Mutating a nanobody against a Furfurilactobacillus PH domain-containing protein

A histidine on one of the target's helices met the backbone of the nanobody's CDR3 loop, at a site that mixed aromatic side chains with acidic ones. The target was a PH domain-containing protein from Furfurilactobacillus, possibly just one domain of it.

Target sequence: MKTELEGFRVKSDKHAEAQEWLKFLADNRQAFLATLPAEKMLVESVFSTMIGNDLYLCWYSIQGDNPRPVEDSESELDKRHVAYWEDCIDESVPSLKFDHVVNYVPDELTQKMSRLYEN

Starting nanobody: QVQLVESGGGLVQAGGSLRLSCAASGSVSSLSTRGWYRQAPGKERELVAAIKLAGSLIYADSVKGRFTISRDNAKNTVYLQMNSLKPEDTAVYYCNFKQPLSILGPGNTEEYWGKGTPVTVSS

Predicted structure:
Amino acid sequence: MKTELEGFRVKSDKHAEAQEWLKFLADNRQAFLATLPAEKMLVESVFSTMIGNDLYLCWYSIQGDNPRPVEDSESELDKRHVAYWEDCIDESVPSLKFDHVVNYVPDELTQKMSRLYEN
Amino acid sequence: QVQLVESGGGLVQAGGSLRLSCAASGSVSSLSTRGWYRQAPGKERELVAAIKLAGSLIYADSVKGRFTISRDNAKNTVYLQMNSLKPEDTAVYYCNFKQPLSILGPGNTEEYWGKGTPVTVSS
Repeated sequence: MKTELEGFRVKSDKHAEAQEWLKFLADNRQAFLATLPAEKMLVESVFSTMIGNDLYLCWYSIQGDNPRPVEDSESELDKRHVAYWEDCIDESVPSLKFDHVVNYVPDELTQKMSRLYEN
Repeated sequence: QVQLVESGGGLVQAGGSLRLSCAASGSVSSLSTRGWYRQAPGKERELVAAIKLAGSLIYADSVKGRFTISRDNAKNTVYLQMNSLKPEDTAVYYCNFKQPLSILGPGNTEEYWGKGTPVTVSS
């Protein structure tokens, strides 16, 4: 299992669009939850914060073993999500990257997570 | 395993044109950022042009109006049409694909690089 945290600066003129994006993710939770098994994703959480006047969107994830790149999708939701990504994220600014130190997860839950995508 | 193979480089006189191709082997999703970078001797690798996940295009200021990036998803190929070439465009040109590991998160990607194709523009 691999744990990651990364924060992405939103373009200074796209804060309203980023709020629309966050609402879109929350409003379509079940559809996006359904994408996790194919990606072997165990946990994916989205956070937002202000650093000074800059909006950052942060992704926290726990990925299962042997991940695979995302396959082609005809889903309108996936297309809209990718469009928000492209519109809102300022790729000219380096993301905030974090070194993972430790997870504290009860043993029973860890065992269930390690077995979830077996076979 | 994805392998990227560039072609179309070579020697050309200033003012001439070249078309670079990059073909991907293996399983590559159309959900990928595809681009061209270049590196001249003694300089850092720089972005030349890219096609982003939703299809928008970006170009370095130094090549705008002269270079055109395009793709053929059926052939898993990306092209760079280079017109009005200048000696300053002399570099090794590298193809790059970035493919997400999660549809939800922009940062978790698999990245692939070609071996590069040399371009020399003589004065």

All structures and binding outcomes here came from computation, with nothing measured at the bench. Residues are numbered sequentially along each chain, without an antibody numbering scheme.

That histidine was His81, and it hydrogen-bonded to the backbone of the binder's Ile103 and Leu104. Elsewhere, CDR1 lay against target Asp72 and CDR2 against target Glu86. Every mutation was in the nanobody, and each variant was built on the best design so far and compared with it.

1. Leu53 to Tyr, Gln99 to Tyr and Leu104 to Tyr left computed binding about the same. In CDR2, Tyr53 kept target Val82 and added Lys79 and Glu86, while in CDR3, Tyr99 let go of target Pro69. Tyr104 still lay against target Phe32, but traded backbone hydrogen bonds with Trp59 and His81 for a side-chain bond to Asp78. The whole nanobody shifted for no net gain, and the starting design was kept.

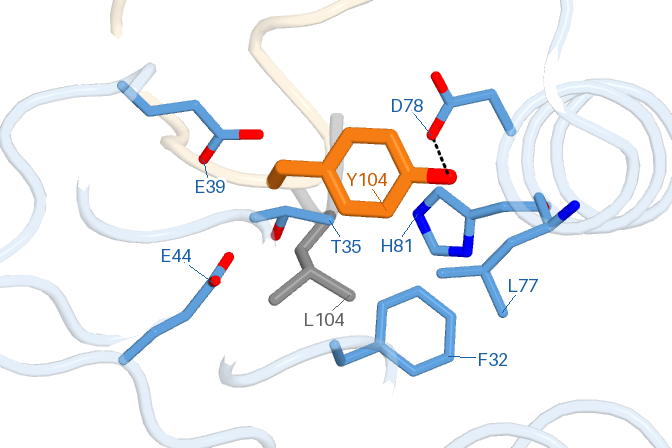
Leu104 to Tyr is shown near target Phe32, Asp78 and His81, with the old side chain gray, the new one orange and the target's residues blue. In every panel, a dashed line is a polar contact in that particular model; the discussion ignores those that don't recur across predictions.

2. Gly55 to Leu, in CDR2, scored level with the starting design. The glycine had only grazed target Glu86, and the leucine found no lasting partner, so its added hydrophobic surface probably had nothing to cover. The glycine stayed.

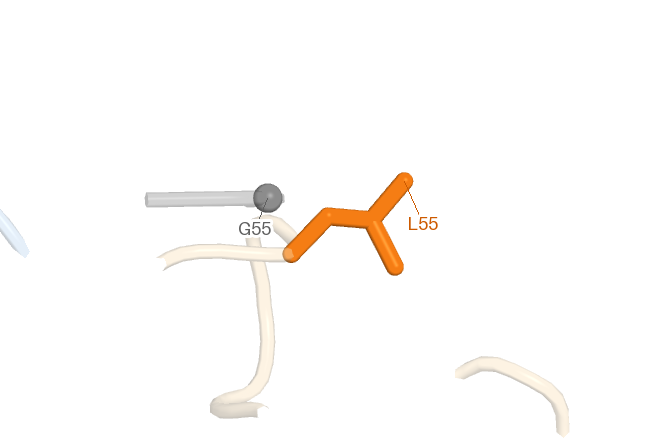
Gly55 to Leu is shown, with no target residue near enough to be drawn.

3. Leu53 to Met made the nanobody more likely to bind, by the model. Methionine rested on target Val82 as leucine had, and its backbone gained a hydrogen bond to target Glu86. Perhaps the unbranched side chain let CDR2 settle more comfortably against that helix. Farther off, binder Asn108 gained a bond to target Gln63, and binder Ser102 lost its bond to target Glu39. Met53 was carried forward.

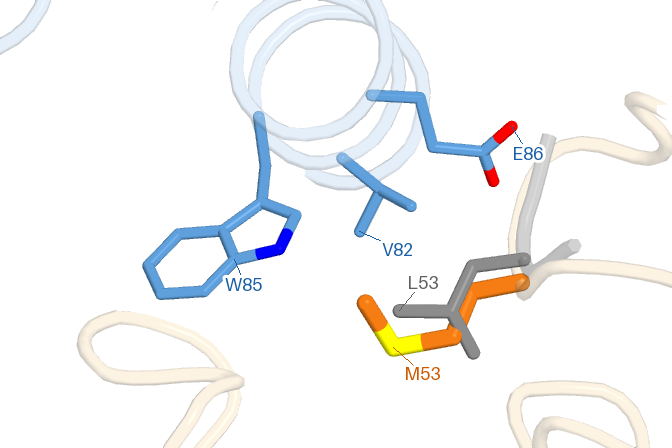
Leu53 to Met is shown beside target Val82, Trp85 and Glu86.

4. Met53 to Arg, Gln99 to Val and Gly105 to Tyr had no clear effect on predicted binding. Arg53 formed salt bridges with target Glu86 and Glu91, and Val99 stayed on target Pro69. Tyr105 gave up the glycine's backbone bond to target Glu44, bonding to Glu6 and lying against Phe8, Trp59 and Trp85. Hydrogen bonds lost elsewhere may have offset these gains, and none of the mutations was kept.

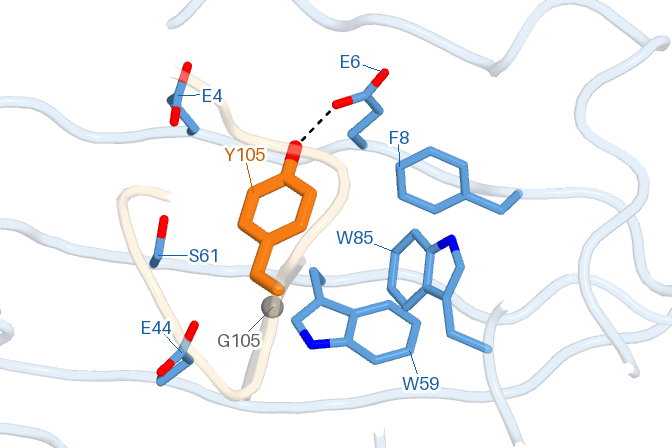
Gly105 to Tyr is shown among target Glu6, Phe8, Trp59 and Trp85.

5. With Val28 to Ile, Gly105 to Lys and Gly107 to Ser, computed binding went up. Lys105 also gave up the bond to target Glu44, but lay along Phe8, Trp59 and Trp85 and made a salt bridge with Glu6. Lysine suits such a patch, offering a hydrocarbon stem to the rings and a positive tip to the acid. Ser107 firmed up a faint contact with target Trp85, while Ile28 remained at the fringe, near target Asp72. No mutation was tested alone, and all three were carried forward.

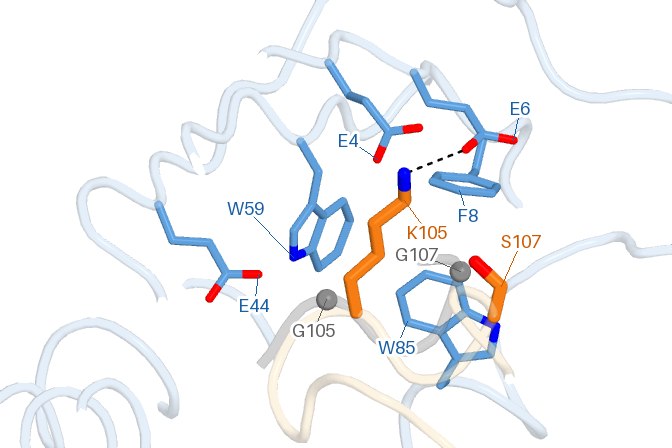
Gly105 to Lys and Gly107 to Ser are shown with target Glu6, Phe8, Trp59 and Trp85.

6. Ile28 to Pro, Ser56 to Gly and Ser102 to Val scored about even with the best design so far. Val102 exchanged a hydrogen bond to target Glu44 for packing against Glu39 and Met41. Gly56 lost the serine's bond to target Glu86, and Pro28 stayed peripheral. The trade of polar contacts for packing seemed to balance out, and the variant was set aside.

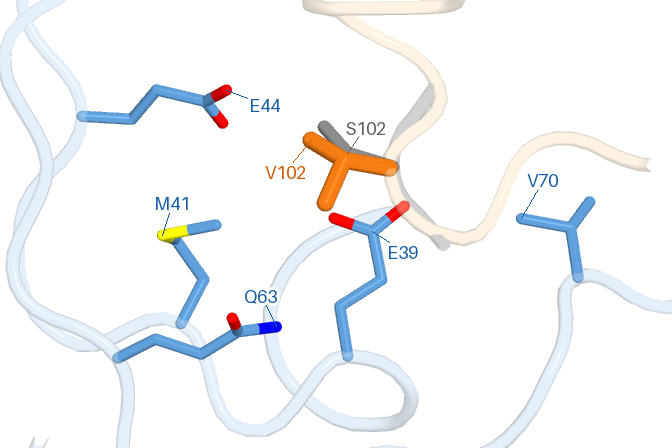
Ser102 to Val is shown near target Glu39, Met41 and Glu44.

7. Ile103 to Phe, Asn108 to His and Tyr112 to Ala were predicted to weaken binding greatly. Ile103 had fitted among target Phe32, Thr35, Val70 and Asp78; the phenylalanine lost Phe32 and reached Ser73 instead. Position 108 had no stable contact either way, and Ala112 lost only a glancing touch on target Pro69. These modest changes did not explain so large a drop, although the ring may have fitted poorly, or Tyr112 may have supported the loop.

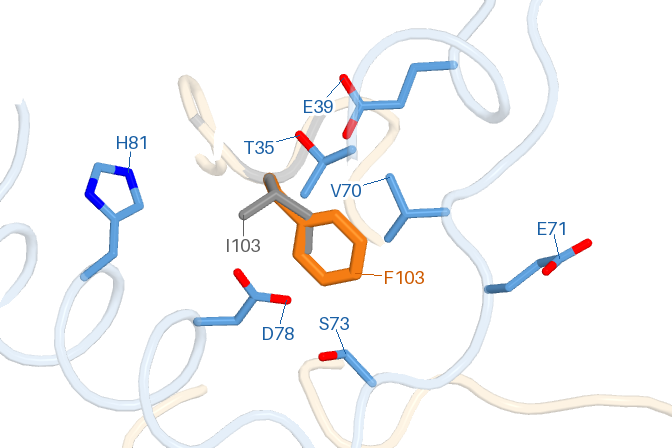
Ile103 to Phe is shown among target Thr35, Val70, Ser73 and Asp78.

8. Ser29 to Tyr, Leu101 to Arg and Leu104 to Ile gave a variant expected to be a weaker binder. Tyr29 gained packing and a hydrogen bond to target Asp78, but Arg101 abandoned the leucine's place on target Arg68 and Pro69, possibly because like charges repel. Ile104 kept the leucine's partners, though neighboring Ile103 came away from target Phe32. The variant was dropped.

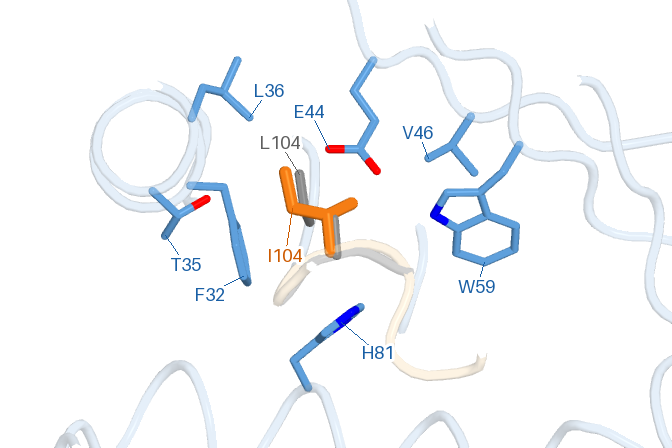
Leu104 to Ile is shown with target Phe32, Glu44, Trp59 and His81.

9. Ser107 to Thr left the nanobody about as likely to bind, by the model. Both residues leaned on target Trp85, and the extra methyl group found no new partner. Serine was retained.

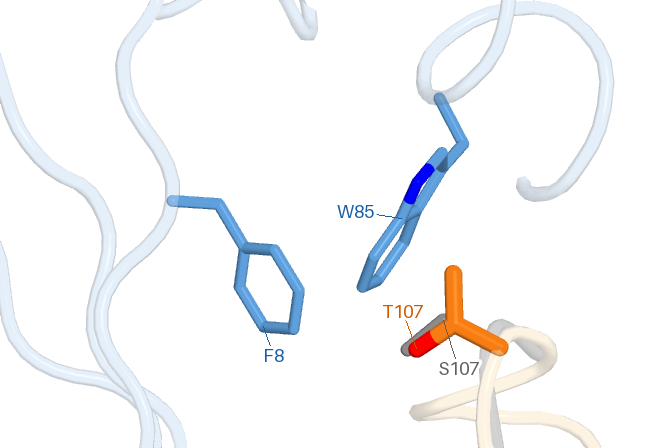
Ser107 to Thr is shown beside target Phe8 and Trp85.

10. Met53 to Lys, Gln99 to Ser and Pro106 to Val scored below the best design so far. Lys53 preserved the methionine's contacts, while the shorter Ser99 hardly reached target Pro69. Val106 kept target Trp85 and added Val82, but binder Leu104 lost its backbone bond to target Trp59. Proline restricts the backbone and may have held the loop in shape, though this variant could not single it out.

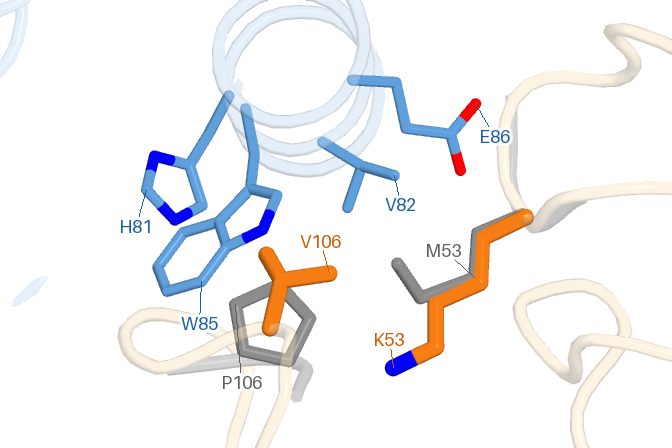
Met53 to Lys and Pro106 to Val are shown with target His81, Val82, Trp85 and Glu86.

11. After Leu101 to Met, Ser107 to Tyr and Asn108 to Thr, computed binding hardly moved. Met101 extended the leucine's packing to target Pro67. Tyr107 spread from target Trp85 onto Glu6, Phe8 and Glu91, and Thr108 just brushed target Glu6. The contacts did not explain why this broader footprint brought no benefit, and the variant was not kept.

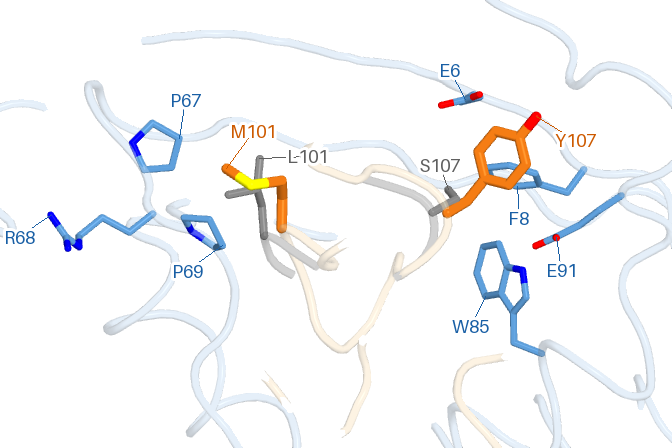
Leu101 to Met and Ser107 to Tyr are shown with target Phe8, Pro67, Arg68, Pro69 and Trp85.

12. Pro100 to Tyr, Ile103 to His and Ser107 to Gly made the nanobody far less likely to bind, by the model. Tyr100 lost the proline's main-chain hydrogen bond with target Val70. His103 bonded to target Asp78 but left Phe32, and Gly107 kept little contact with target Trp85. CDR2 also loosened from target Glu86. A lost backbone anchor and a polar ring in a partly hydrophobic pocket were both plausible causes.

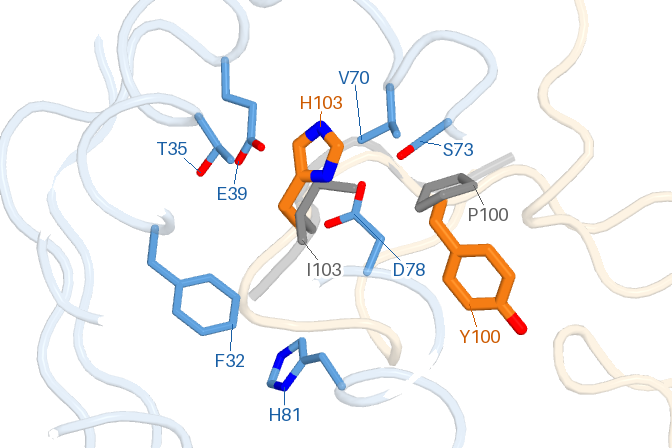
Ile103 to His and Pro100 to Tyr are shown near target Phe32, Thr35, Val70 and Asp78.

13. With Ser30 to Thr, Ser56 to Arg and Leu104 to Ala, computed binding went down sharply. Thr30 kept its bonds to target Asp72, whereas Arg56 lost the bond to target Glu86 despite its complementary charge. Ala104 held its backbone bonds but no longer packed against target Phe32 or Glu44, and binder Ile103 lost Phe32 too. Emptying the leucine's space was a likely cost.

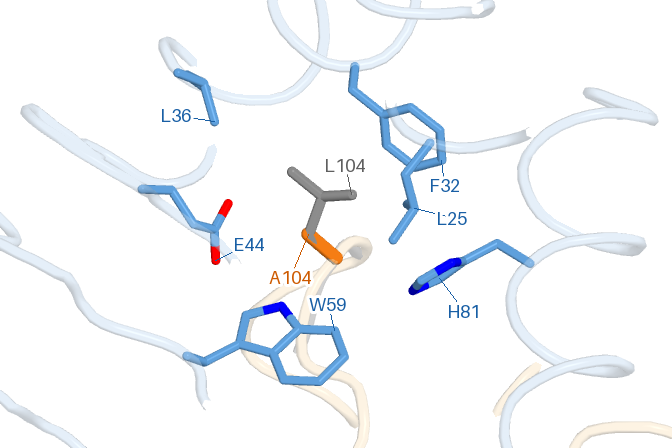
Leu104 to Ala is shown among target Leu25, Phe32, Leu36, Glu44 and Trp59.

14. Leu31 to Met, Leu104 to Val and Lys105 to Arg were predicted to weaken binding. In CDR1, Met31 loosened the leucine's hold on target Val82. Val104 kept the same partners, and Arg105 stayed on the aromatic patch while bridging to target Glu4 as well as Glu6. Binder Ile103 again lost target Phe32. New polar contacts apparently failed to make up for lost packing, and the best design so far stood.

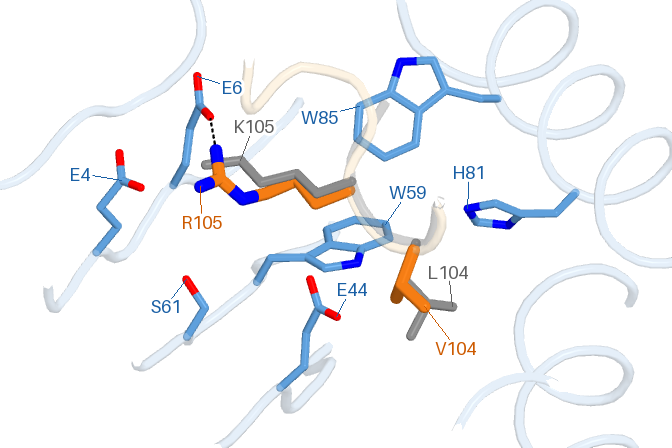
Lys105 to Arg and Leu104 to Val are shown with target Glu4, Glu6, Glu44, Trp59 and Trp85.

15. Thr33 to Tyr, Ser56 to Thr and Leu101 to Met produced a variant expected to be a stronger binder. Met101 added target Pro67 to Arg68 and Pro69, and binder Lys105 gained a salt bridge with target Glu4. Position 33 made no lasting contact before or after, Thr56 lost the bond to target Glu86, and Met53 slipped off target Val82. Variant 11 had gained those same contacts without improving, so they did not fully explain the result. All three mutations were carried forward.

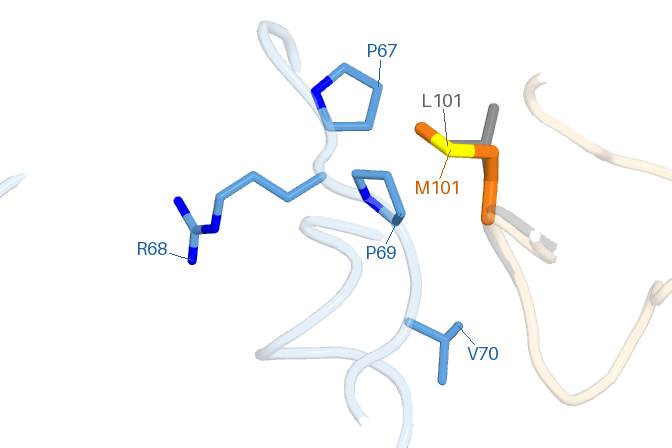
Leu101 to Met is shown along target Pro67, Arg68, Pro69 and Val70.

16. Leu31 to Asp, Met101 to Asn and Leu104 to Ile scored far below the best design so far. Asp31 left target Val82 and brought a negative charge near Asp72. Asn101 only skimmed the target loop that methionine had covered. Ile104 kept its partners, but binder Lys105 lost target Glu4 and Trp85. Replacing hydrophobic side chains with short polar ones probably contributed, though the isoleucine may have shared the blame.

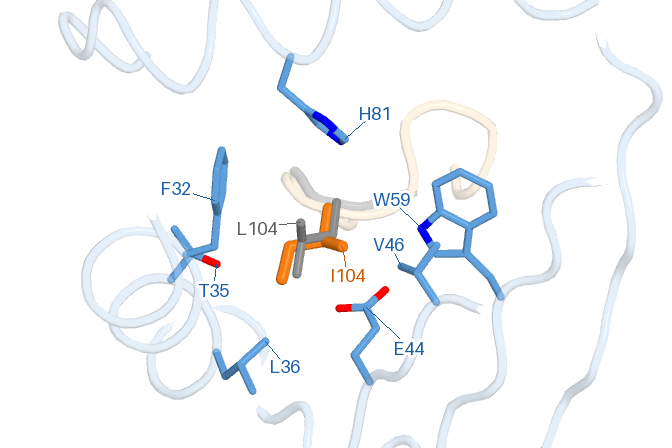
Leu104 to Ile is shown among target Phe32, Leu36, Glu44, Trp59 and His81.

The best design overall was variant 15, which was expected to be a much stronger binder than the starting nanobody. It carried Val28 to Ile, Thr33 to Tyr, Leu53 to Met, Ser56 to Thr, Leu101 to Met, Gly105 to Lys and Gly107 to Ser.

Final nanobody: QVQLVESGGGLVQAGGSLRLSCAASGSISSLSYRGWYRQAPGKERELVAAIKMAGTLIYADSVKGRFTISRDNAKNTVYLQMNSLKPEDTAVYYCNFKQPMSILKPSNTEEYWGKGTPVTVSS

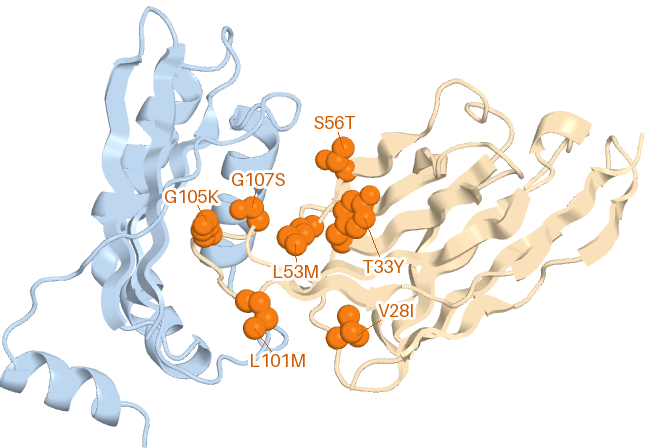
The final complex is shown with the target pale blue, the binder pale orange and the side chains that differ from the start as orange spheres.

So what did this target want? The predictions favored an interface carried by CDR3, with Ile103 and Leu104 against target Phe32 and their backbone bonded to target Glu39, Trp59 and His81. Around that core, they favored prolines at binder positions 100 and 106, leucine or methionine at 101 along target Arg68 and Pro69, and a lysine at 105 crossing the target's aromatic patch to Glu4 and Glu6. In support, binder Leu31 covered target Val82, and CDR2 held target Glu86, with Met53 the only mutation to help when tested alone.

The predictions disfavored variants with a ring at binder position 103, a small or beta-branched residue at 104, a polar residue at 101, or a replacement for Leu31 or either proline. Each of those mutations came with others, so these cautions remained inferences. Extra contacts often brought no predicted gain, whereas every variant that parted binder position 103 from target Phe32 scored lower.